A methionine on one helix of SarZ, an HTH-type transcriptional regulator from Bacillota, offered a flexible, nonpolar side chain for a binder to wrap around. The binder here was a helical minibinder of 79 residues. Its structures and binding effects were all computed, and no version was made or tested.

The target sequence was: MIQKFNSEFKDNAANSLGFSFIKVYNAWHTLIKTKLRQYDLTHPQFIVLSTLAYLTQQNDEVNQVNISKHSDIDVMTVSVIIKNLEKSGFVVREVSKKDTRSKIIKLTQSGSDIINETLPVVEKVDQKFFSVLKDDKNKFNELLQLLILADRT

The starting binder was: MPDFAAMSDAELRAEARRLFERMLAEVQGDDDAGANSDYGYEVFRALKGIPDEALRERILAIFEEVFDTAYDDWERRRQ

A model of the two together, with the target as the first chain:
């Protein structure tokens, strides 16, 4: 006996916000991954590198906690990514001059070069991907921010 | 999810090595999870549930120390 599908969206799955969100995320994420692969860079590596580059312009010392707070990536995941980036030659870790018990993170020349090269590429993907929303882009982002804030229990 | 607050230093170090290898596999994976390791995120949430801030910081410091060693061991095993 074949069991009936008993979803509230059985007549039109396109009305499911969750399915729509997954499809949009997958399409967007796939485009970014594809572009970054041409530079041998994963999406998590790019997010941490770009966050580090931004924070370095703002502060004389940047640590893993600073990167975690700005990127909204948990500090344990940031720690793993930073060690991966160090082994790849994109960052170095040094003892802080302000607190010798802590480490700061700096871009190497290779790290600076790759982020300067990839940042415009990712920004162009974003611009193109969301351009179909036209005048609704700002409203769409407002709704995304509302959902992000609600997740903060 | 383990009760990290009840673990000895030795137990924490053993768990940190397992955690590192699992998180590294997720982070190096081609897919997905945006920026976070799914398993690492759940462990991070469990640690934030520990009320004693000094204990949380100590556990994280032990994990960080192990993560440095675990990366070298991971690379060695791949050769």
């Amino acid at each position: 006996m074949i069991q009936k599908f008993n979803s509230e969206f059985k007549d039109n799955a396109a009305n499911s916000l969750g399915f729509s969100f997954i499809k949009v995320y997958n399409a967007w994420h796939t485009l970014i991954k594809t572009k970054l692969r041409q530079y041998d860079l994963t999406h998590p590596q790019f997010i941490v590198l770009s966050t580090l580059a931004y924070l370095t312009q703002q502060n004389d010392e940047v640590n893993q906690v600073n990167i975690s707070k700005h990127s909204d990536i948990d500090v344990m995941t940031v720690s793993v990514i930073i060690k991966n980036l160090e082994k790849s030659g994109f960052v170095v870790r040094e003892v802080s001059k302000k607190d010798t018990r802590s480490k700061i993170i700096k871009l190497t020349q290779s790290g600076s070069d790759i982020i300067n090269e990839t940042l415009p590429v990712v920004e162009k993907v974003d611009q193109k991907f969301f351009s179909v929303l036209k005048d609704d882009k700002n409203k769409f982002n407002e709704l995304l921010q509302l959902l992000i804030l609600a997740d903060r229990t | 999810m383990p009760d990290f607050a009840a673990m000895s230093d030795a137990e924490l170090r053993a768990e940190a090595r397992r955690l590192f290898e699992r998180m590294l596999a997720e982070v190096q994976g081609d897919d997905d999870a945006g920026a976070n390791s799914d398993y690492g995120y759940e462990v991070f949430r469990a640690l934030k549930g520990i009320p004693d801030e000094a204990l949380r910081e100590r556990i994280l410091a032990i994990f960080e120390e192990v993560f440095d060693t675990a990366y070298d061991d991971w690379e060695r095993r791949r050769q």

In the starting model that methionine, target M76, lay among binder L19, M23, V43, L60 and F63. The binder's helix 1 also covered target V80, while acidic side chains on its helix 4 paired with target K83, K87 and R93. Each trial edited the best binder so far, called the parent, and was judged against it.

Trial 1 was D32→E/G34→A, in helix 2. D32 had only grazed target H29 and K33, and the backbone of G34 had hydrogen-bonded to target Y25. The variant came out far ahead in the prediction and became the parent. The binder shifted on the target: E32 rested against target P44, and A34 met target T77 and V80, with a backbone hydrogen bond to T77. Binder F20 gained target M76 and S79, while binder M23 and L24 drew back from target V80. The new seating probably explained the gain, though neither edit was tried alone.

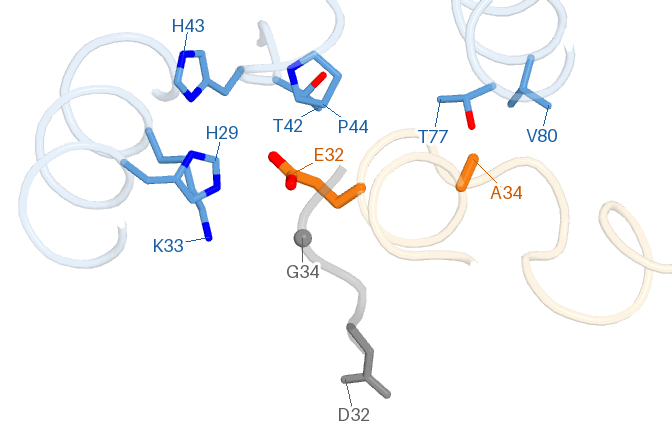
D32→E/G34→A near target P44, T77 and V80, with the old binder laid onto the new pose, old side chains gray, new ones orange and target residues blue. These views use one predicted model apiece and draw its polar contacts as dashes; only those that persist from model to model count as bonds in the text.

Trial 2, F67→N, replaced a helix 4 ring that lay across target V75, M76 and S79. Predicted binding was essentially unchanged, and the parent stayed. N67 kept only S79 but hydrogen-bonded to it, and binder F63 picked up target V75. These contacts may have compensated for the missing ring.

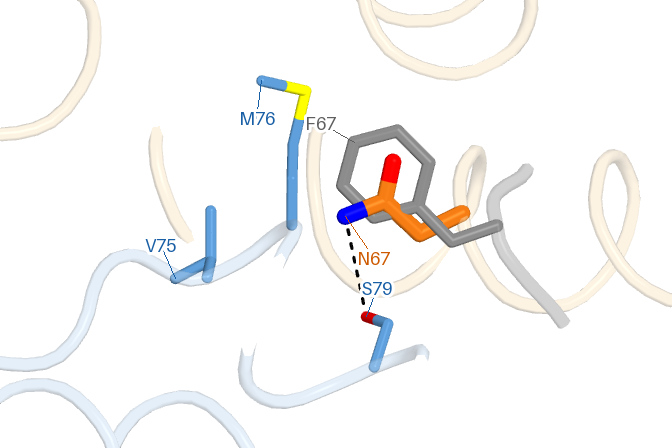
F67→N beside target V75, M76 and S79.

In trial 3, D30→S changed a residue in the loop after helix 1 that scarcely reached target V80. The variant ranked level with the parent and was not kept. Serine was similarly remote, suggesting that the charge here contributed little.

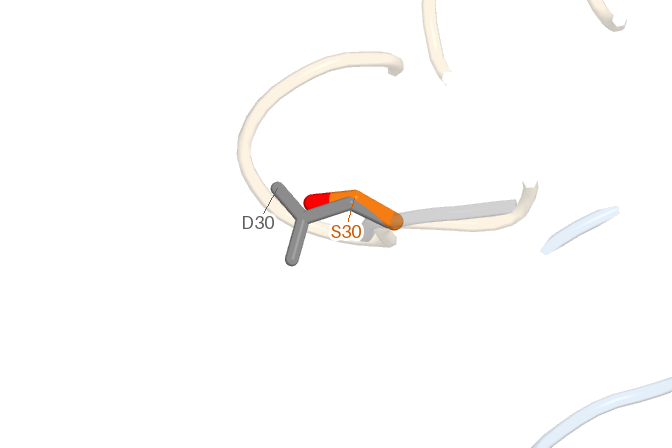
D30→S, with no target residue near enough to draw.

Trial 4 made Y71→T in helix 4, where the tyrosine leaned on target K83 and hydrogen-bonded to target N84 and K87. Predicted binding was weaker. Threonine touched target S79 and K83 but made neither hydrogen bond, and binder D68 lost its salt bridge to K83. Both side chains carry a hydroxyl, but threonine probably lacked the reach to use it.

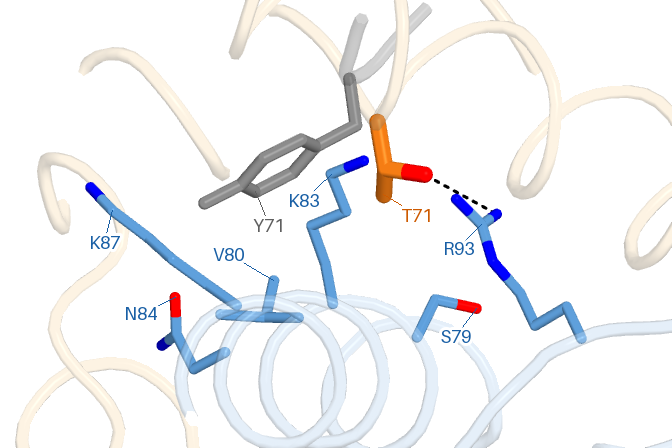
Y71→T among target S79, K83, N84 and K87.

Trial 5 was A34→E, at the alanine nestled against target T77 and V80. This variant ranked far lower. Its placement on the target was too uncertain for contacts to be read. A plausible inference is that a long, charged side chain could not fit where a methyl group had sat.

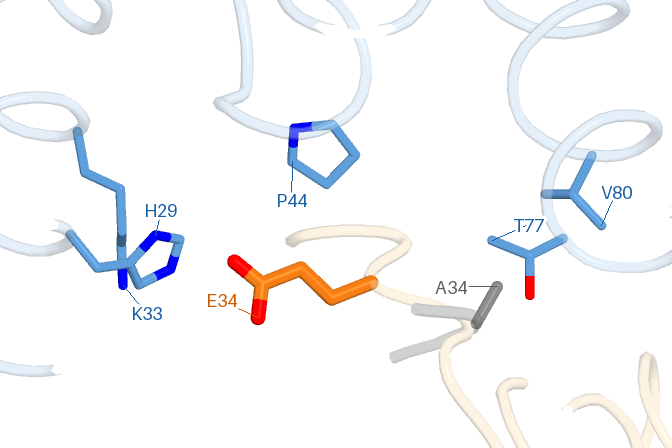
A34→E, with the variant laid onto the parent's pose near target P44, T77 and V80.

Trial 6, D31→E, lengthened a helix 2 side chain that hydrogen-bonded to target T42, Q45 and N84 and touched target I81. The variant came out behind in the prediction. Glutamate kept all those partners, so its own contacts did not explain the result. Binder A34 did lose target V80, hinting that the extra methylene nudged the helix.

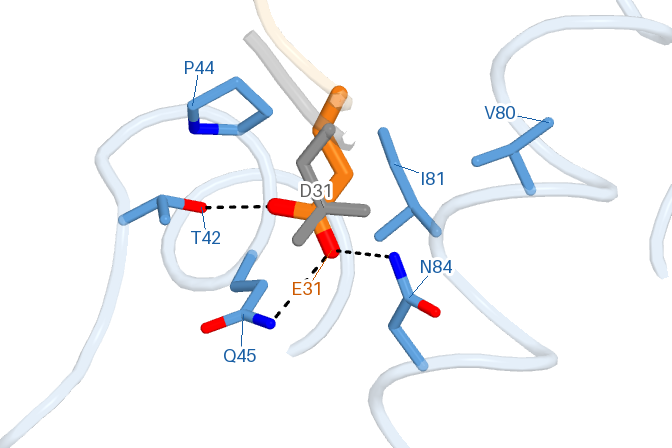
D31→E with target T42, Q45, I81 and N84.

Trial 7 shortened an acid in helix 4 through E64→D. The glutamate had hydrogen-bonded to the backbone of target Q64. Predicted binding hardly moved, and E64 was retained. Aspartate still bonded to Q64 and formed a salt bridge with target R93, so either acid apparently found suitable partners.

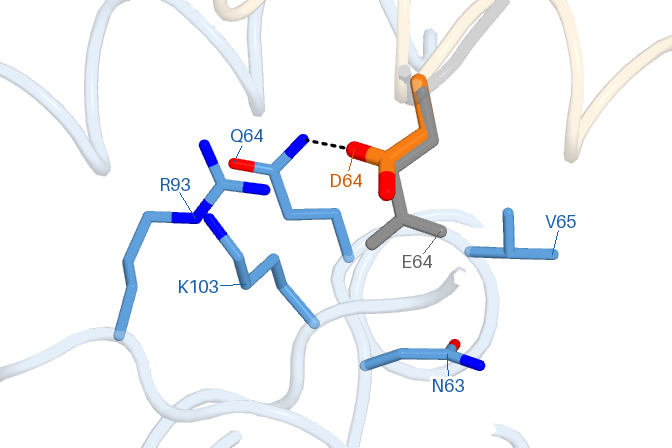
E64→D near target N63, Q64 and R93.

In trial 8, L24→V altered a helix 1 residue that only brushed target V80. The variant was predicted to bind more weakly. Valine brushed V80 too, but binder L60, D68 and Y71 lost contacts with target V75, K83 and K87, respectively. Valine is smaller than leucine and less suited to helices, so it may have disturbed the binder's own packing and, through that, helix 4.

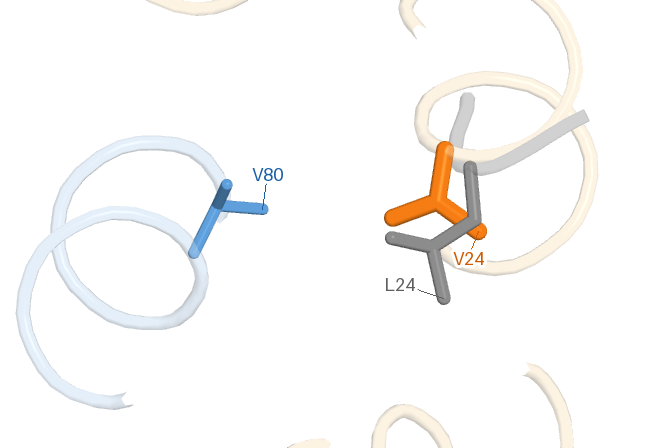
L24→V and target V80.

Trial 9 was M23→F, also in helix 1, where the binder's methionine rested on target M76. Predicted binding was improved, and this variant became the parent. Phenylalanine kept M76 and extended over target T77 and V80. Its broad, rigid ring likely covered this largely nonpolar patch more fully than a thin, flexible chain could.

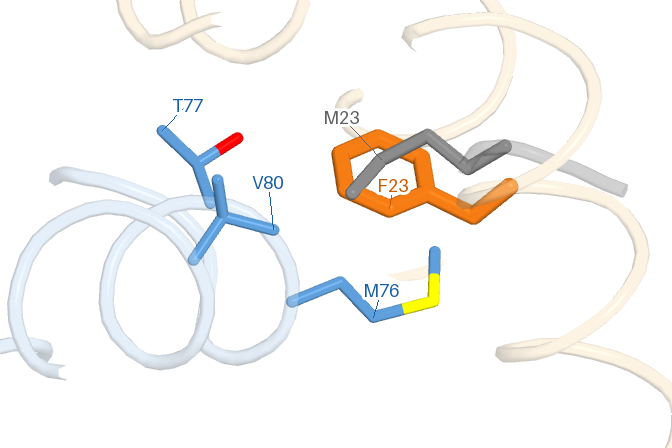
M23→F facing target M76, T77 and V80.

Trial 10 combined D31→V/Y71→D. In this parent, D31 hydrogen-bonded to target Q45 and N84, while Y71 lay against target V80 and K83 and bonded to target K87. Predicted binding was greatly reduced. V31 touched target P44, I81 and N84 but had no polar group to offer, and D71 formed a salt bridge with K83 while giving up V80 and K87. Lost hydrogen bonds probably mattered, although the cost could not be divided between the edits.

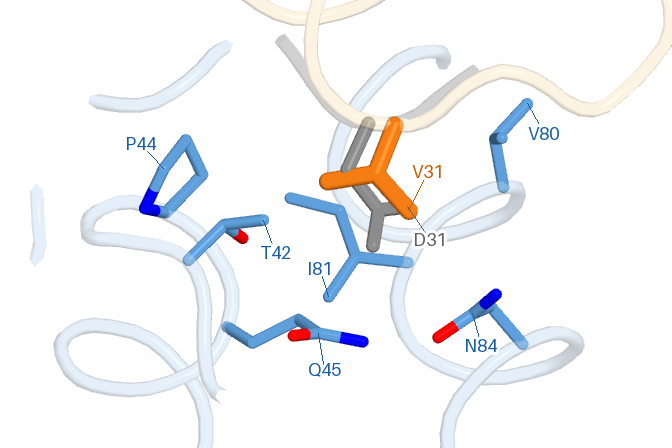
D31→V among target P44, Q45, I81 and N84.

Trial 11, E75→D, shortened a helix 4 acid that paired with target K87. The prediction was about the same, so the parent stood. The salt bridge survived, presumably because a flexible lysine can meet an acid of either length.

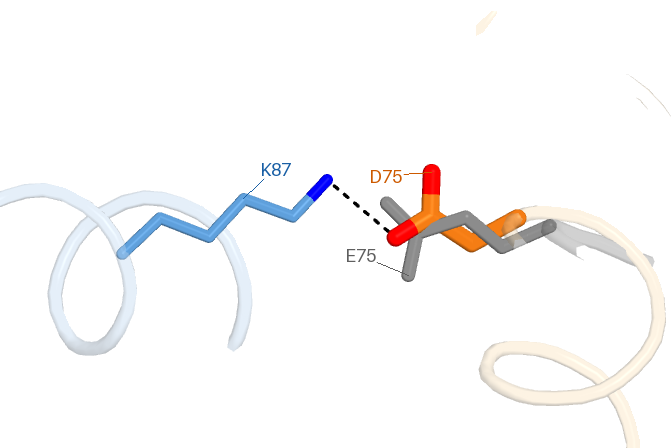
E75→D opposite target K87.

Trial 12 made F23→V, at the ring spanning target M76, T77 and V80. The variant came out far behind in the prediction. Valine reached only M76, and binder Y39 and L60 lost their contacts with target M76 and V75. Phenylalanine, methionine and valine thus ranked in order of size, suggesting a space that needed filling.

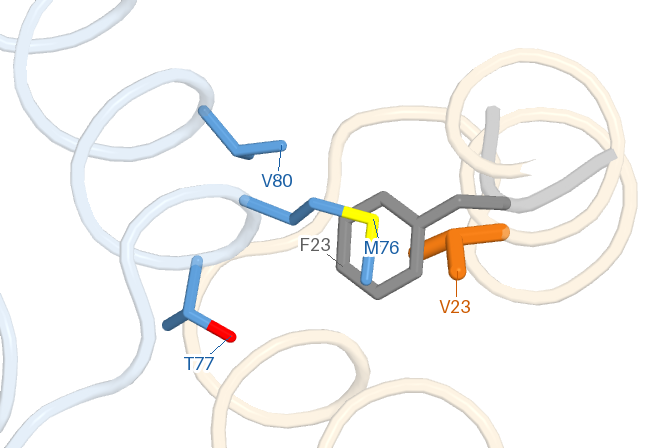
F23→V beside target M76, T77 and V80.

Trial 13 was D30→M, at the loop position on the fringe of target V80. It ranked lower than the parent. Methionine made almost no contact either, and the interface gave no clear explanation. Since serine had been tolerated, the loop may have preferred a small, polar residue.

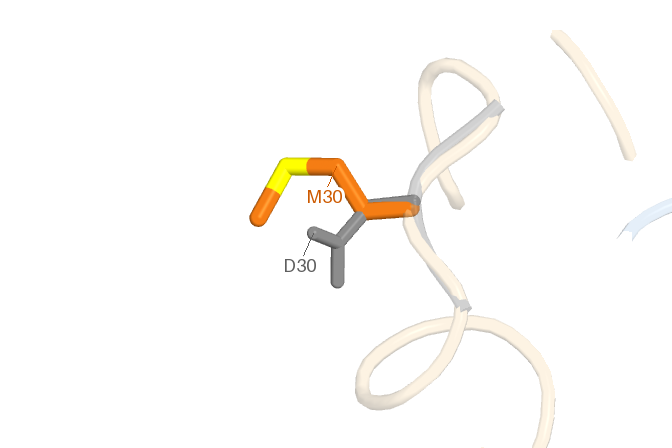
D30→M, with no target residue within drawing distance.

Trial 14 joined F23→Y/R45→H. F23 covered target M76, T77 and V80, and R45, in helix 3, formed a salt bridge with target D151. Predicted binding was reduced. Tyrosine kept the ring's contacts and added a hydrogen bond to T77, whereas histidine hardly reached D151. The lost salt bridge, the cost of taking a hydroxyl out of water, or both could have been responsible.

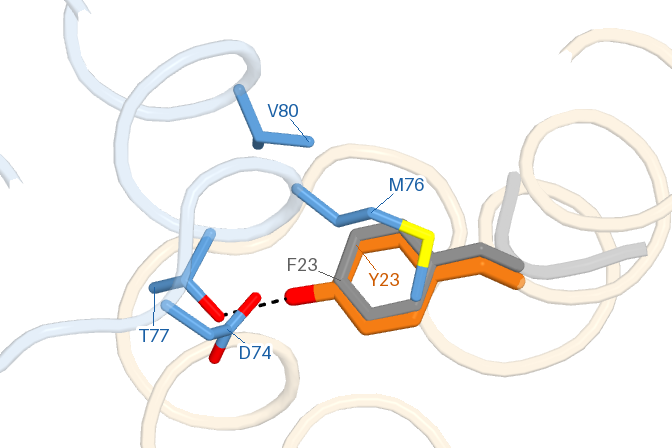
F23→Y with target D74, M76, T77 and V80.

Trial 15 was A34→Y/E64→H. A34 sat against target T77 and bonded to it through the binder backbone, while E64 bonded to the backbone of target Q64. The variant was predicted to bind much more weakly. Y34 still touched T77 but lost the hydrogen bond, and binder A35 left target P44. H64 lay against Q64 and bonded to the backbone of target K103. Crowding at position 34 would agree with trial 5, but the histidine's share remained unknown.

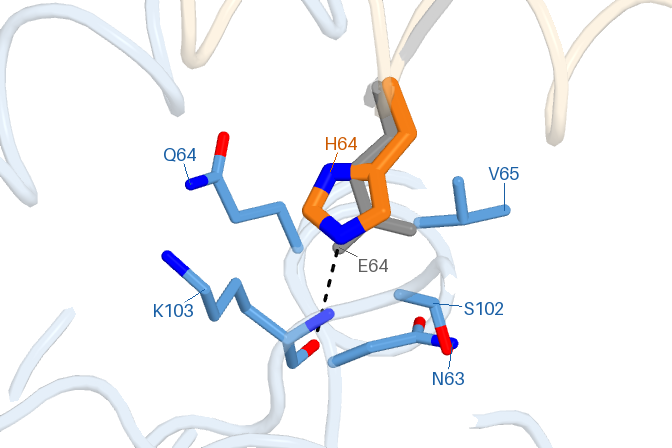
E64→H near target Q64, S102 and K103.

In trial 16, D72→E lengthened a helix 4 acid paired with target K83. Predicted binding stayed much as it was, and the edit was not carried forward. Glutamate only skimmed K83, which suggested that this salt bridge was worth little, as is common where water competes for the charges.

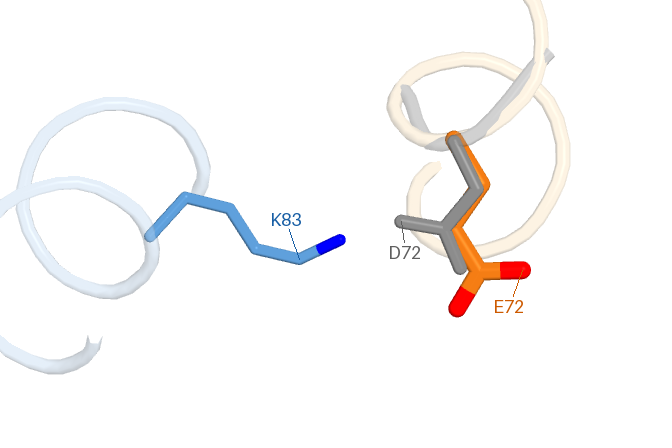
D72→E next to target K83.

Trial 17, E57→A/D68→N, neutralized two helix 4 acids. E57 had paired with target K69, and D68 with target K83, R93 and K103. The variant ranked about even with the parent, which remained in place. A57 had no lasting contact, while N68 hydrogen-bonded to target Q64 and touched K103. Binder E64 also found new hydrogen bonds, to target S102 and the K103 backbone, so rearranged polar contacts may have offset the lost salt bridges.

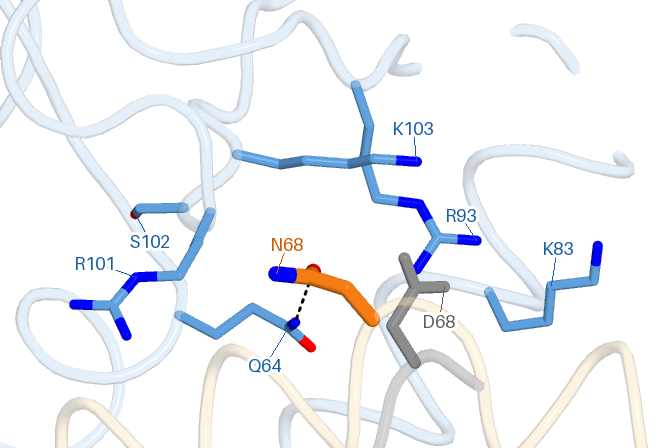
D68→N among target Q64, K83, R93 and K103.

Trial 18 made F44→W in helix 3, where the phenylalanine lay on the target loop of D72, I73 and D74. Predicted binding was stronger, and the edit was kept. Tryptophan spread over target S68, K69, D74 and V75 and hydrogen-bonded to target D72. The indole probably suited this mixed surface because it combines a wide aromatic face with an NH donor that phenylalanine lacks.

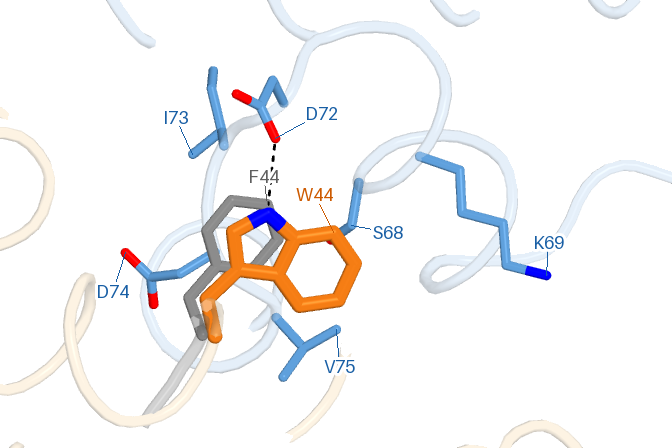
F44→W against target S68, K69, D72, D74 and V75.

That variant was the best overall. It carried M23→F/D32→E/G34→A/F44→W, ranked far higher than the start, and had a confidently predicted interface.

Its sequence was: MPDFAAMSDAELRAEARRLFERFLAEVQGDDEAAANSDYGYEVWRALKGIPDEALRERILAIFEEVFDTAYDDWERRRQ

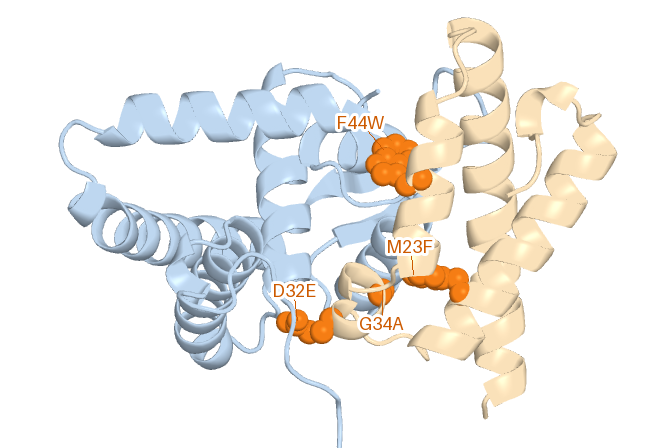
The whole final complex, with the target pale blue, the binder pale orange and the side chains that differ from the start as orange spheres.

Taken together, the predictions favored a binder that covered target M76, T77 and V80 with large nonpolar side chains. Phenylalanine did best at binder position 23, with binder F20 sharing the same patch. Tryptophan was preferred at 44, by the target's D72 loop, and tyrosine at 71, where it could lie along target K83 and reach K87. In helix 2 the favored arrangement was aspartate at 31, bonding to target Q45 and N84, glutamate at 32 against target P44, and a small alanine at 34 against target T77, although the last two were only introduced together.

The helix 4 acids facing the target's lysines and arginine were more forgiving, as was binder F67. What the predictions disfavored was a small residue at 23, a longer acid at 31, a short side chain at 71 and, most likely, anything bulky at 34. They also penalized valine at 24 and methionine at 30, even though both positions lay almost clear of the target.